The target was a cyclic nucleotide-binding domain-containing protein from Rhodobacterales.

Target sequence: MAHQTIRDILADHPAFLGFDGAALDLIAGCGRNMRYRAGELLFREGDAAETVVILRHGDAAIELAAPGRGPLRVESLHPGDIVDWSWLLPPCRAMSDARAVTDVAAIALDARCVLDKCDEHTELGYRLFRLWLPHLARRVRMQRLQLLDLYGAHAR

Starting binder: GPNFPEPEVYYNPGKSVNVVGKDTTLLVKYKDGKATVTLWIKEGEKIEKHTFVVKAEKADEFIELAVKYADKPPKELLAAVEKLAAQ

Predicted starting complex, target first:
Amino acid sequence: MAHQTIRDILADHPAFLGFDGAALDLIAGCGRNMRYRAGELLFREGDAAETVVILRHGDAAIELAAPGRGPLRVESLHPGDIVDWSWLLPPCRAMSDARAVTDVAAIALDARCVLDKCDEHTELGYRLFRLWLPHLARRVRMQRLQLLDLYGAHAR
Amino acid sequence: GPNFPEPEVYYNPGKSVNVVGKDTTLLVKYKDGKATVTLWIKEGEKIEKHTFVVKAEKADEFIELAVKYADKPPKELLAAVEKLAAQ
Repeated sequence: MAHQTIRDILADHPAFLGFDGAALDLIAGCGRNMRYRAGELLFREGDAAETVVILRHGDAAIELAAPGRGPLRVESLHPGDIVDWSWLLPPCRAMSDARAVTDVAAIALDARCVLDKCDEHTELGYRLFRLWLPHLARRVRMQRLQLLDLYGAHAR
Repeated sequence: GPNFPEPEVYYNPGKSVNVVGKDTTLLVKYKDGKATVTLWIKEGEKIEKHTFVVKAEKADEFIELAVKYADKPPKELLAAVEKLAAQ
């Protein structure tokens, strides 16, 4: 297997577009790679949300428990997506399950490490969240569209 | 599936080494002559996290264990790491 630096992986990843080498080095120091086979949980509802999970390869889904029906997939996630944002919201507990739909490779960043770097380097923090906010905005839009589909199915 | 048949090793030169196995992830971070070894293992639907602080010169032994046990039951790597850390 070829050995890669975490910095080089981040440099090619859309979540870090336009970051220079010094900025990438700071964030890479917070990071590790993780793998999941199709069907495995990335995390479970109630888990401590200590990690920013960013998809590199494969697809994942956010799932909610549905009594009597098994898990309901409420979001589909693809390479480049940040899996969830619970690490920003006290009490910092995962609000859902996240499951690999295909085999998944992910970058996991220690959330406290990232936030501390952003606090120490406010220009870095501004640029990072400026890049990440559109991802969150798109998630809100997709959930809104999903609600419209549910109301449509109910009316039928 | 076994789309990841061999361990993957990632590094930040002088700062960290990350070994990814079938059901294990190990991260070694170097600071001030020490190495913090963090091991994540998959057990059922849970991911367990275990942390050890060791002398930096021992870090290669942990990395070698993570590679050696990369496709074995994750509790075997954990036991090997615990034994090594206790030395």

All the structures and effects on binding described here were predicted by a computer model, not measured in a laboratory.

The first step, V9H, was predicted to bind worse than the starting design, which remained the baseline. Val9, in the binder's first strand, had rested against the target's His3. With a larger, more polar histidine there, the binder could not be placed reliably, so the cause was unclear.

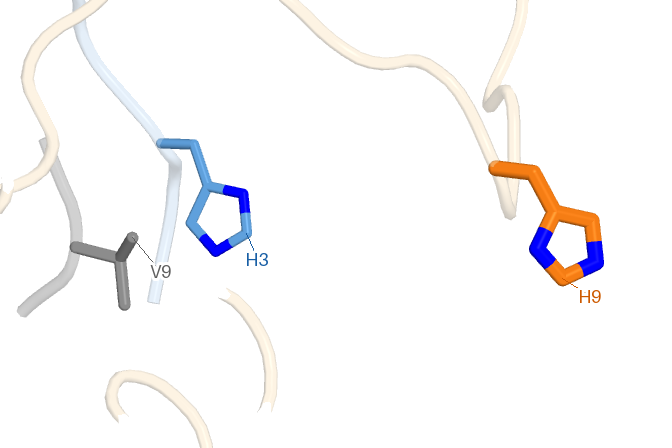
V9H overlaid on the starting pose near target His3, with the old side chain in gray, the new one in orange and the target in blue. These views use one predicted model apiece and draw its polar contacts as dashes; the discussion ignores those that don't recur across predictions.

G1Q left predicted binding about the same and was not kept. Neither glycine nor glutamine made lasting contact with the target from this loop at the binder's N-terminus.

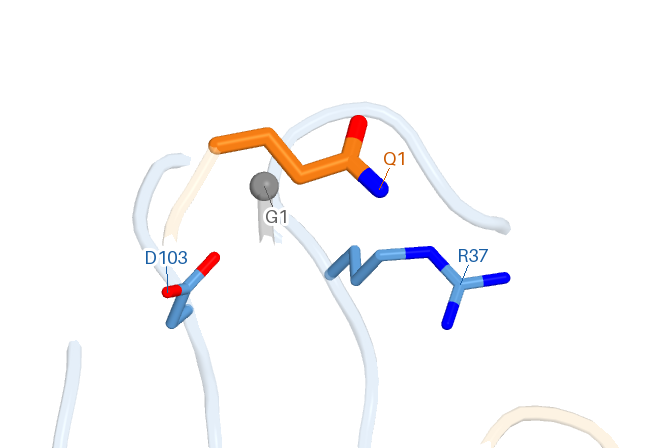
G1Q, with target Arg37 and Asp103.

Y11F was expected to hurt and was dropped. In the first strand, binder Tyr11 had touched target His3, Gln4 and Thr5, while its backbone hydrogen-bonded to the backbone of target Gln4 and Ile6. Phenylalanine lacks only the hydroxyl and could in principle make the same backbone bonds, but the modelled complex was too uncertain to explain the loss.

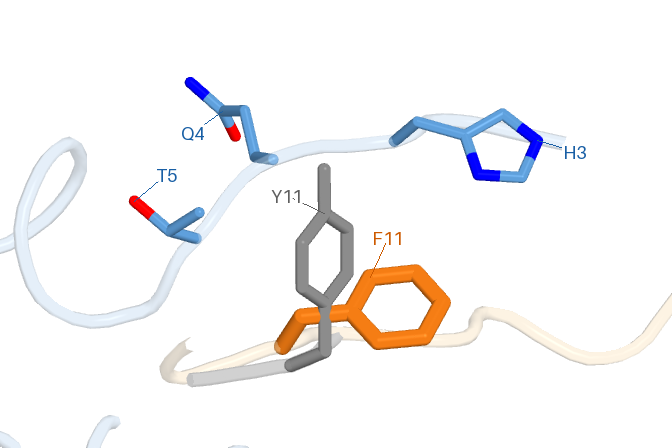
Y11F beside target His3, Gln4 and Thr5.

With K22W, the design was predicted to bind far better, and it became the baseline. The lysine in this binder loop had contacted only target Arg37, through packing and a backbone hydrogen bond. Tryptophan gave up that bond but spread across target Arg35, Tyr36, Arg37 and Asp103. Arginines offer flat faces and long aliphatic stems, which probably suited the broad indole ring. Elsewhere, binder Tyr10 gained a hydrogen bond to target Arg56 and binder Val20 reached target Met34, while the binder's Tyr11 and Leu27 lost some packing.

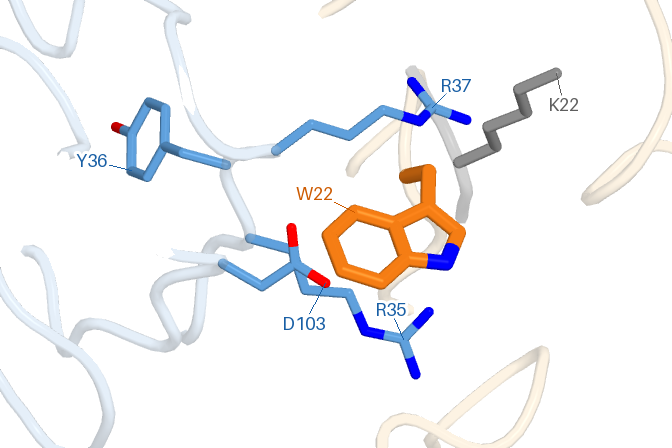
K22W with target Arg35, Tyr36, Arg37 and Asp103.

W40Y was expected to reduce affinity, so the tryptophan stayed. Trp40, in the binder's fourth strand, lay against target Arg32. Tyrosine kept that contact and added a hydrogen bond to the arginine, which apparently did not make up for its smaller ring.

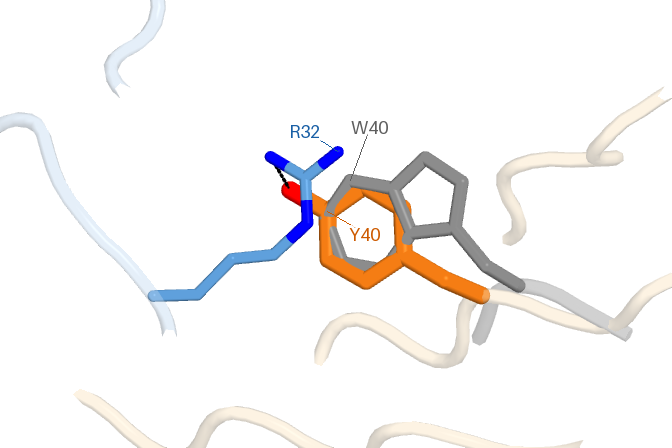
W40Y next to target Arg32.

The next step, E45W, was predicted to bind worse and was set aside. Glu45, in a binder loop, had touched target Leu41 and formed a salt bridge with target Arg44. Tryptophan packed against both but could not pair with the charge, suggesting that an acid served this arginine better than a ring did.

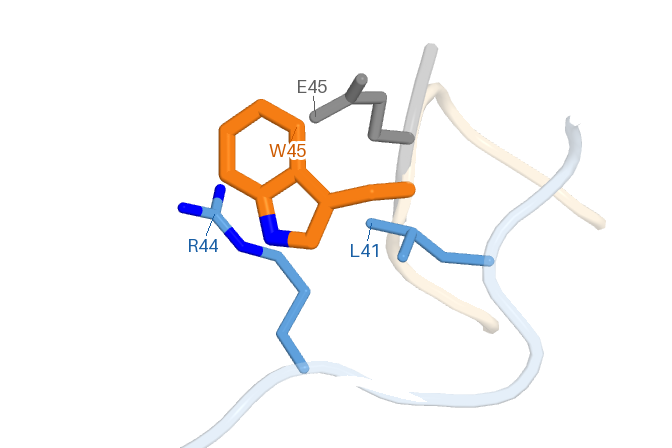
E45W with target Leu41 and Arg44.

V20Q was expected to hurt, and the baseline held. From the binder's second strand, valine and glutamine both contacted target Asn33, Met34 and Arg35, though the variant lost the hydrogen bond between binder Tyr10 and target Arg56. Compact, strand-favoring valine may have seated this segment better than a flexible polar side chain.

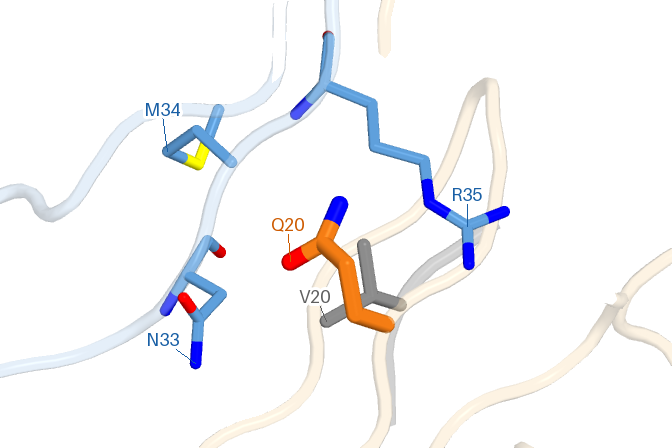
V20Q alongside target Asn33, Met34 and Arg35.

The mutation W40E was expected to reduce affinity and was not carried forward. Glutamate replaced the ring's packing against target Arg32 with a salt bridge, and binder Asn12 picked up a contact with target Ile6. Together with W40Y, this suggested that covering Arg32 with a large aromatic surface was worth more than giving it a polar partner.

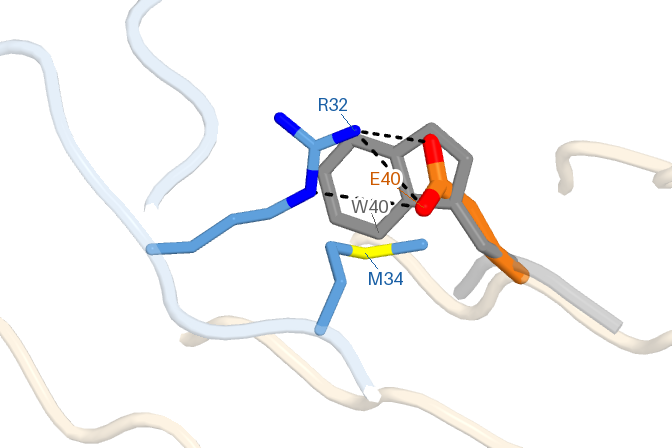
W40E with target Arg32 and Met34.

W22Q was predicted to bind far worse and was discarded. Glutamine hydrogen-bonded to target Arg37 but gave up tryptophan's packing across the whole patch. The binder's Val20 and Gly21 gained backbone hydrogen bonds to target Arg35, while Val20 lost touch with target Met34. The new bonds seemed a poor substitute for the ring.

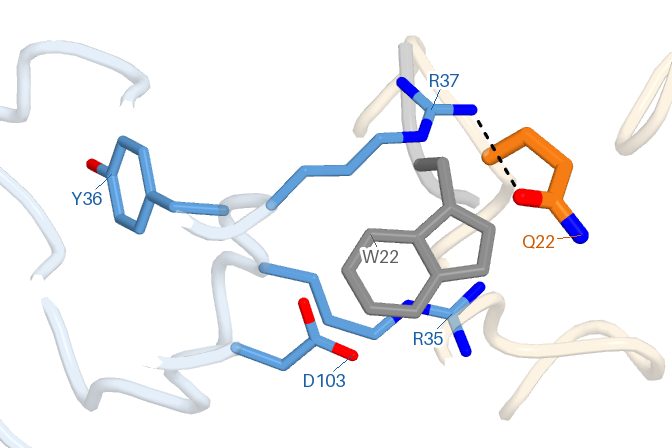
W22Q among target Arg35, Tyr36, Arg37 and Asp103.

Y10T was expected to help, and it joined K22W in the baseline. Tyr10, in the binder's first strand, had packed against target Gln4, Ile9 and Asn33 and hydrogen-bonded to target Arg56. Threonine still touched Gln4 and Ile9 but directed its hydrogen bond to Asn33. Binder Glu8 switched its salt bridge from target Arg35 to Arg56, and binder Asn3 came up against target His57. The smaller side chain, well suited to a strand, may have made room for this rearrangement.

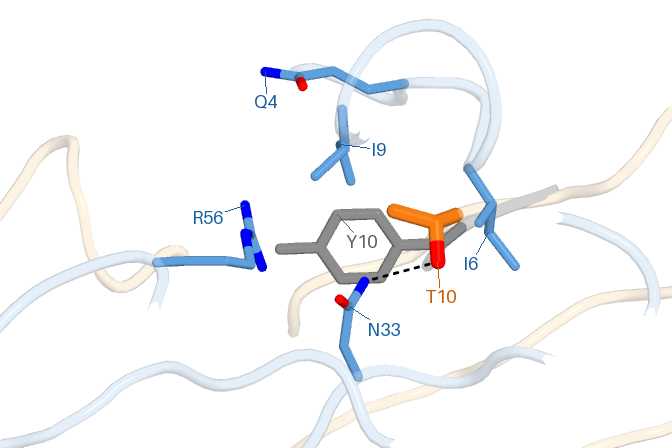
Y10T with target Gln4, Ile6, Ile9, Asn33 and Arg56.

W22F was expected to reduce affinity sharply, so binder Trp22 was retained. Phenylalanine touched the same target residues, Arg35, Tyr36, Arg37 and Asp103, while binder Asn3 lost its contact with target His57. Those contacts hardly explained so large a drop, but a single ring may have covered the patch less fully than indole did.

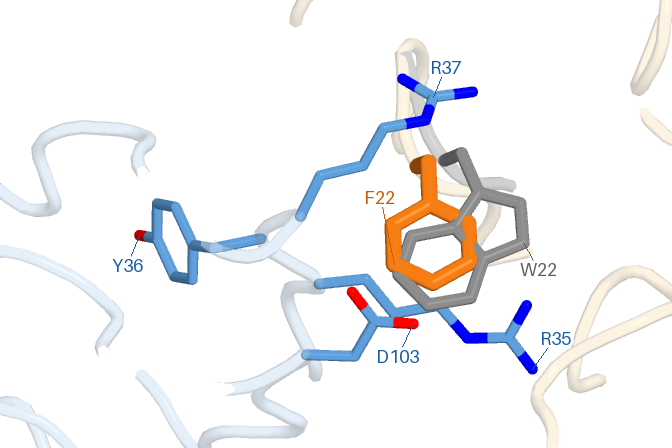
W22F against target Arg35, Tyr36, Arg37 and Asp103.

The K42Y variant was predicted to bind far worse and went no further. From the binder's fourth strand, Lys42 had hydrogen-bonded to the backbone of target Arg35 and lain against target Glu40 in a salt bridge. No dependable arrangement emerged for the variant, but losing a flexible, positively charged side chain that served both partners was a plausible cause.

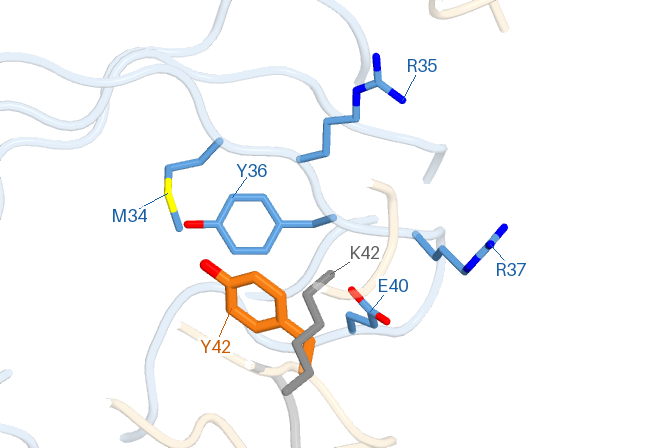
K42Y near target Met34, Arg35, Tyr36, Arg37 and Glu40.

A79E made no appreciable difference to predicted affinity and was left out. This position in the binder's second helix had no stable contact with the target as either alanine or glutamate.

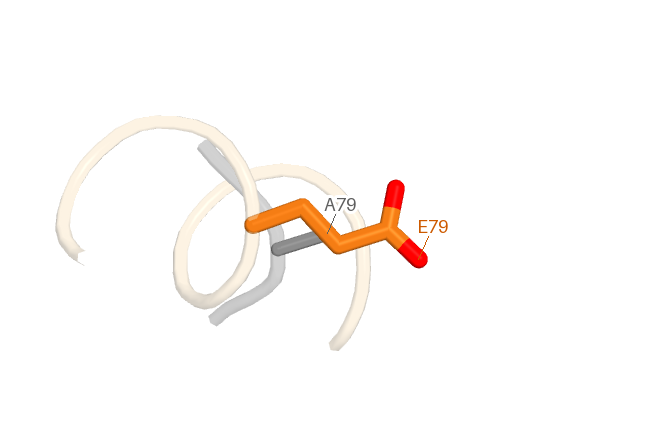
A79E, with no target residue close enough to draw.

T25N was expected to enhance affinity and was added to the baseline. Thr25, in the binder's third strand, had leaned on target Met34, whereas asparagine hydrogen-bonded to the backbone of target Asn33. Binder Leu27 also regained contact with target Arg32, although binder Val20 lost its packing against target Arg35. The amide probably helped by satisfying an exposed backbone group on the target's strand.

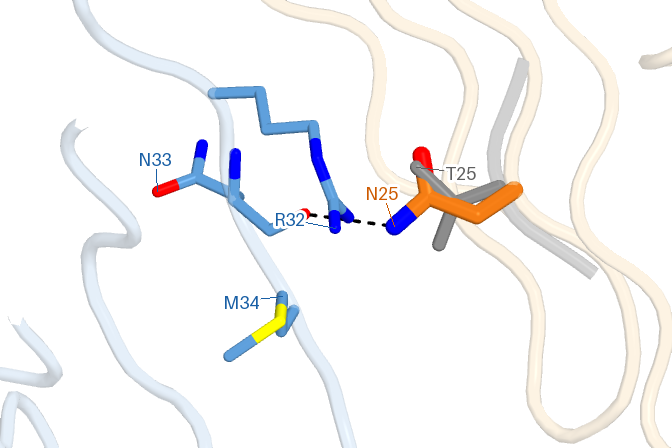
T25N beside target Arg32, Asn33 and Met34.

Against that baseline, W22Y was predicted to bind worse and was not adopted. Tyrosine kept all of tryptophan's packing partners and added a hydrogen bond to target Asp103. The binder's N-terminal contacts shifted too, with Phe4 and Glu6 replacing Pro5 in backbone hydrogen bonding to target Arg35. The bond to Asp103 may explain why the penalty was milder than phenylalanine's, though the two were judged against different baselines.

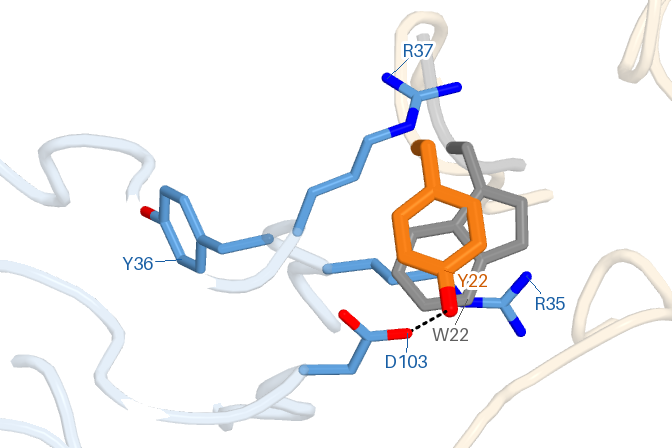
W22Y with target Arg35, Tyr36, Arg37 and Asp103.

N3H was predicted to bind about as well as the baseline, which stayed unchanged. Both side chains rested on target His57 from the binder's N-terminal loop, and a new contact between binder Val9 and the target's own His3 brought no evident benefit.

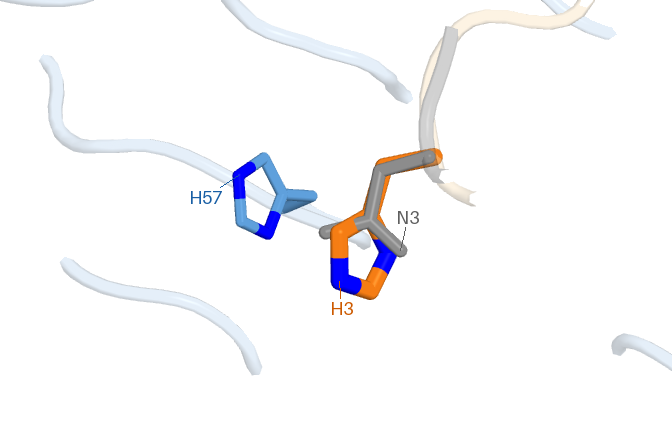
N3H next to target His57.

N25I was expected to hurt badly and was rejected. Isoleucine lost the hydrogen bond to the backbone of target Asn33 and packed against target Met34, as threonine had. The binder's Asn18 and Leu27 also lost their packing against target Arg32, and gains elsewhere did not compensate. The position appeared to favor a small polar group able to reach the target's backbone over hydrophobic bulk.

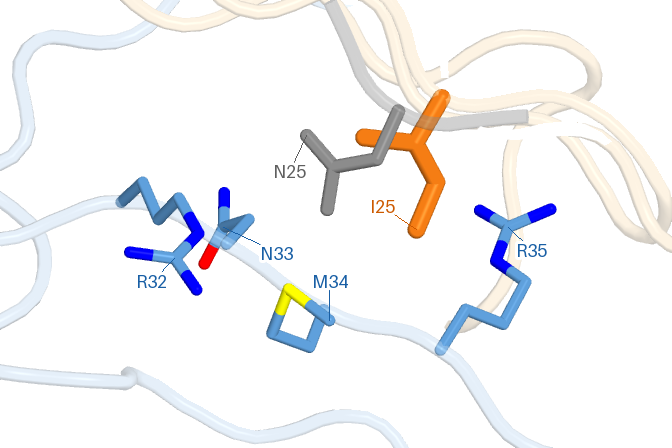
N25I along target Arg32, Asn33, Met34 and Arg35.

E8Q was expected to reduce affinity, and the glutamate was kept. Glu8, in the binder's first strand, had formed a salt bridge with target Arg56, whereas neutral glutamine only grazed target Arg35. Binder Glu6 took over the bridge as the N-terminal contacts rearranged, but the charge seemed better placed at position 8.

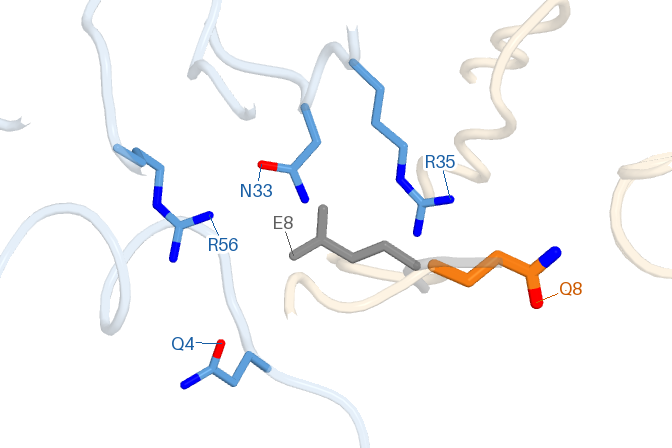
E8Q with target Gln4, Asn33, Arg35 and Arg56.

The best design overall carried Y10T/K22W/T25N. It was predicted to bind far better than the start, with a confidently modelled interface.

Final binder: GPNFPEPEVTYNPGKSVNVVGWDTNLLVKYKDGKATVTLWIKEGEKIEKHTFVVKAEKADEFIELAVKYADKPPKELLAAVEKLAAQ

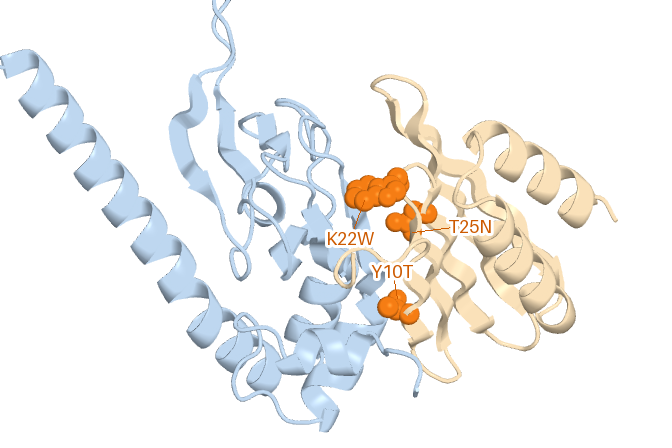
The final complex, with the target in pale blue, the binder in pale orange and the Y10T/K22W/T25N side chains as orange spheres.

Taken together, the predictions favored a binder that engaged the target's stretch from Arg32 to Arg37, with a large aromatic residue at each end. Tryptophan at binder position 22 gave the largest predicted gain, covering target Arg35, Tyr36, Arg37 and Asp103, and lysine, glutamine, phenylalanine and tyrosine all fell short of it. Binder position 40 likewise preferred tryptophan against target Arg32. Along the middle of that stretch, compact binder residues did best: valine at 20 for packing, and threonine at 10 and asparagine at 25 for hydrogen bonds to target Asn33.

Around this core, the predictions favored binder Glu8 opposite target Arg56, binder Lys42 opposite target Glu40, and a first strand that retained Val9 and Tyr11, the latter pairing with the target's backbone at Gln4 and Ile6. They argued against shrinking either tryptophan, even in exchange for a hydrogen bond or salt bridge, against removing the charges at binder positions 8, 42 and 45, and against hydrophobic bulk at binder position 25.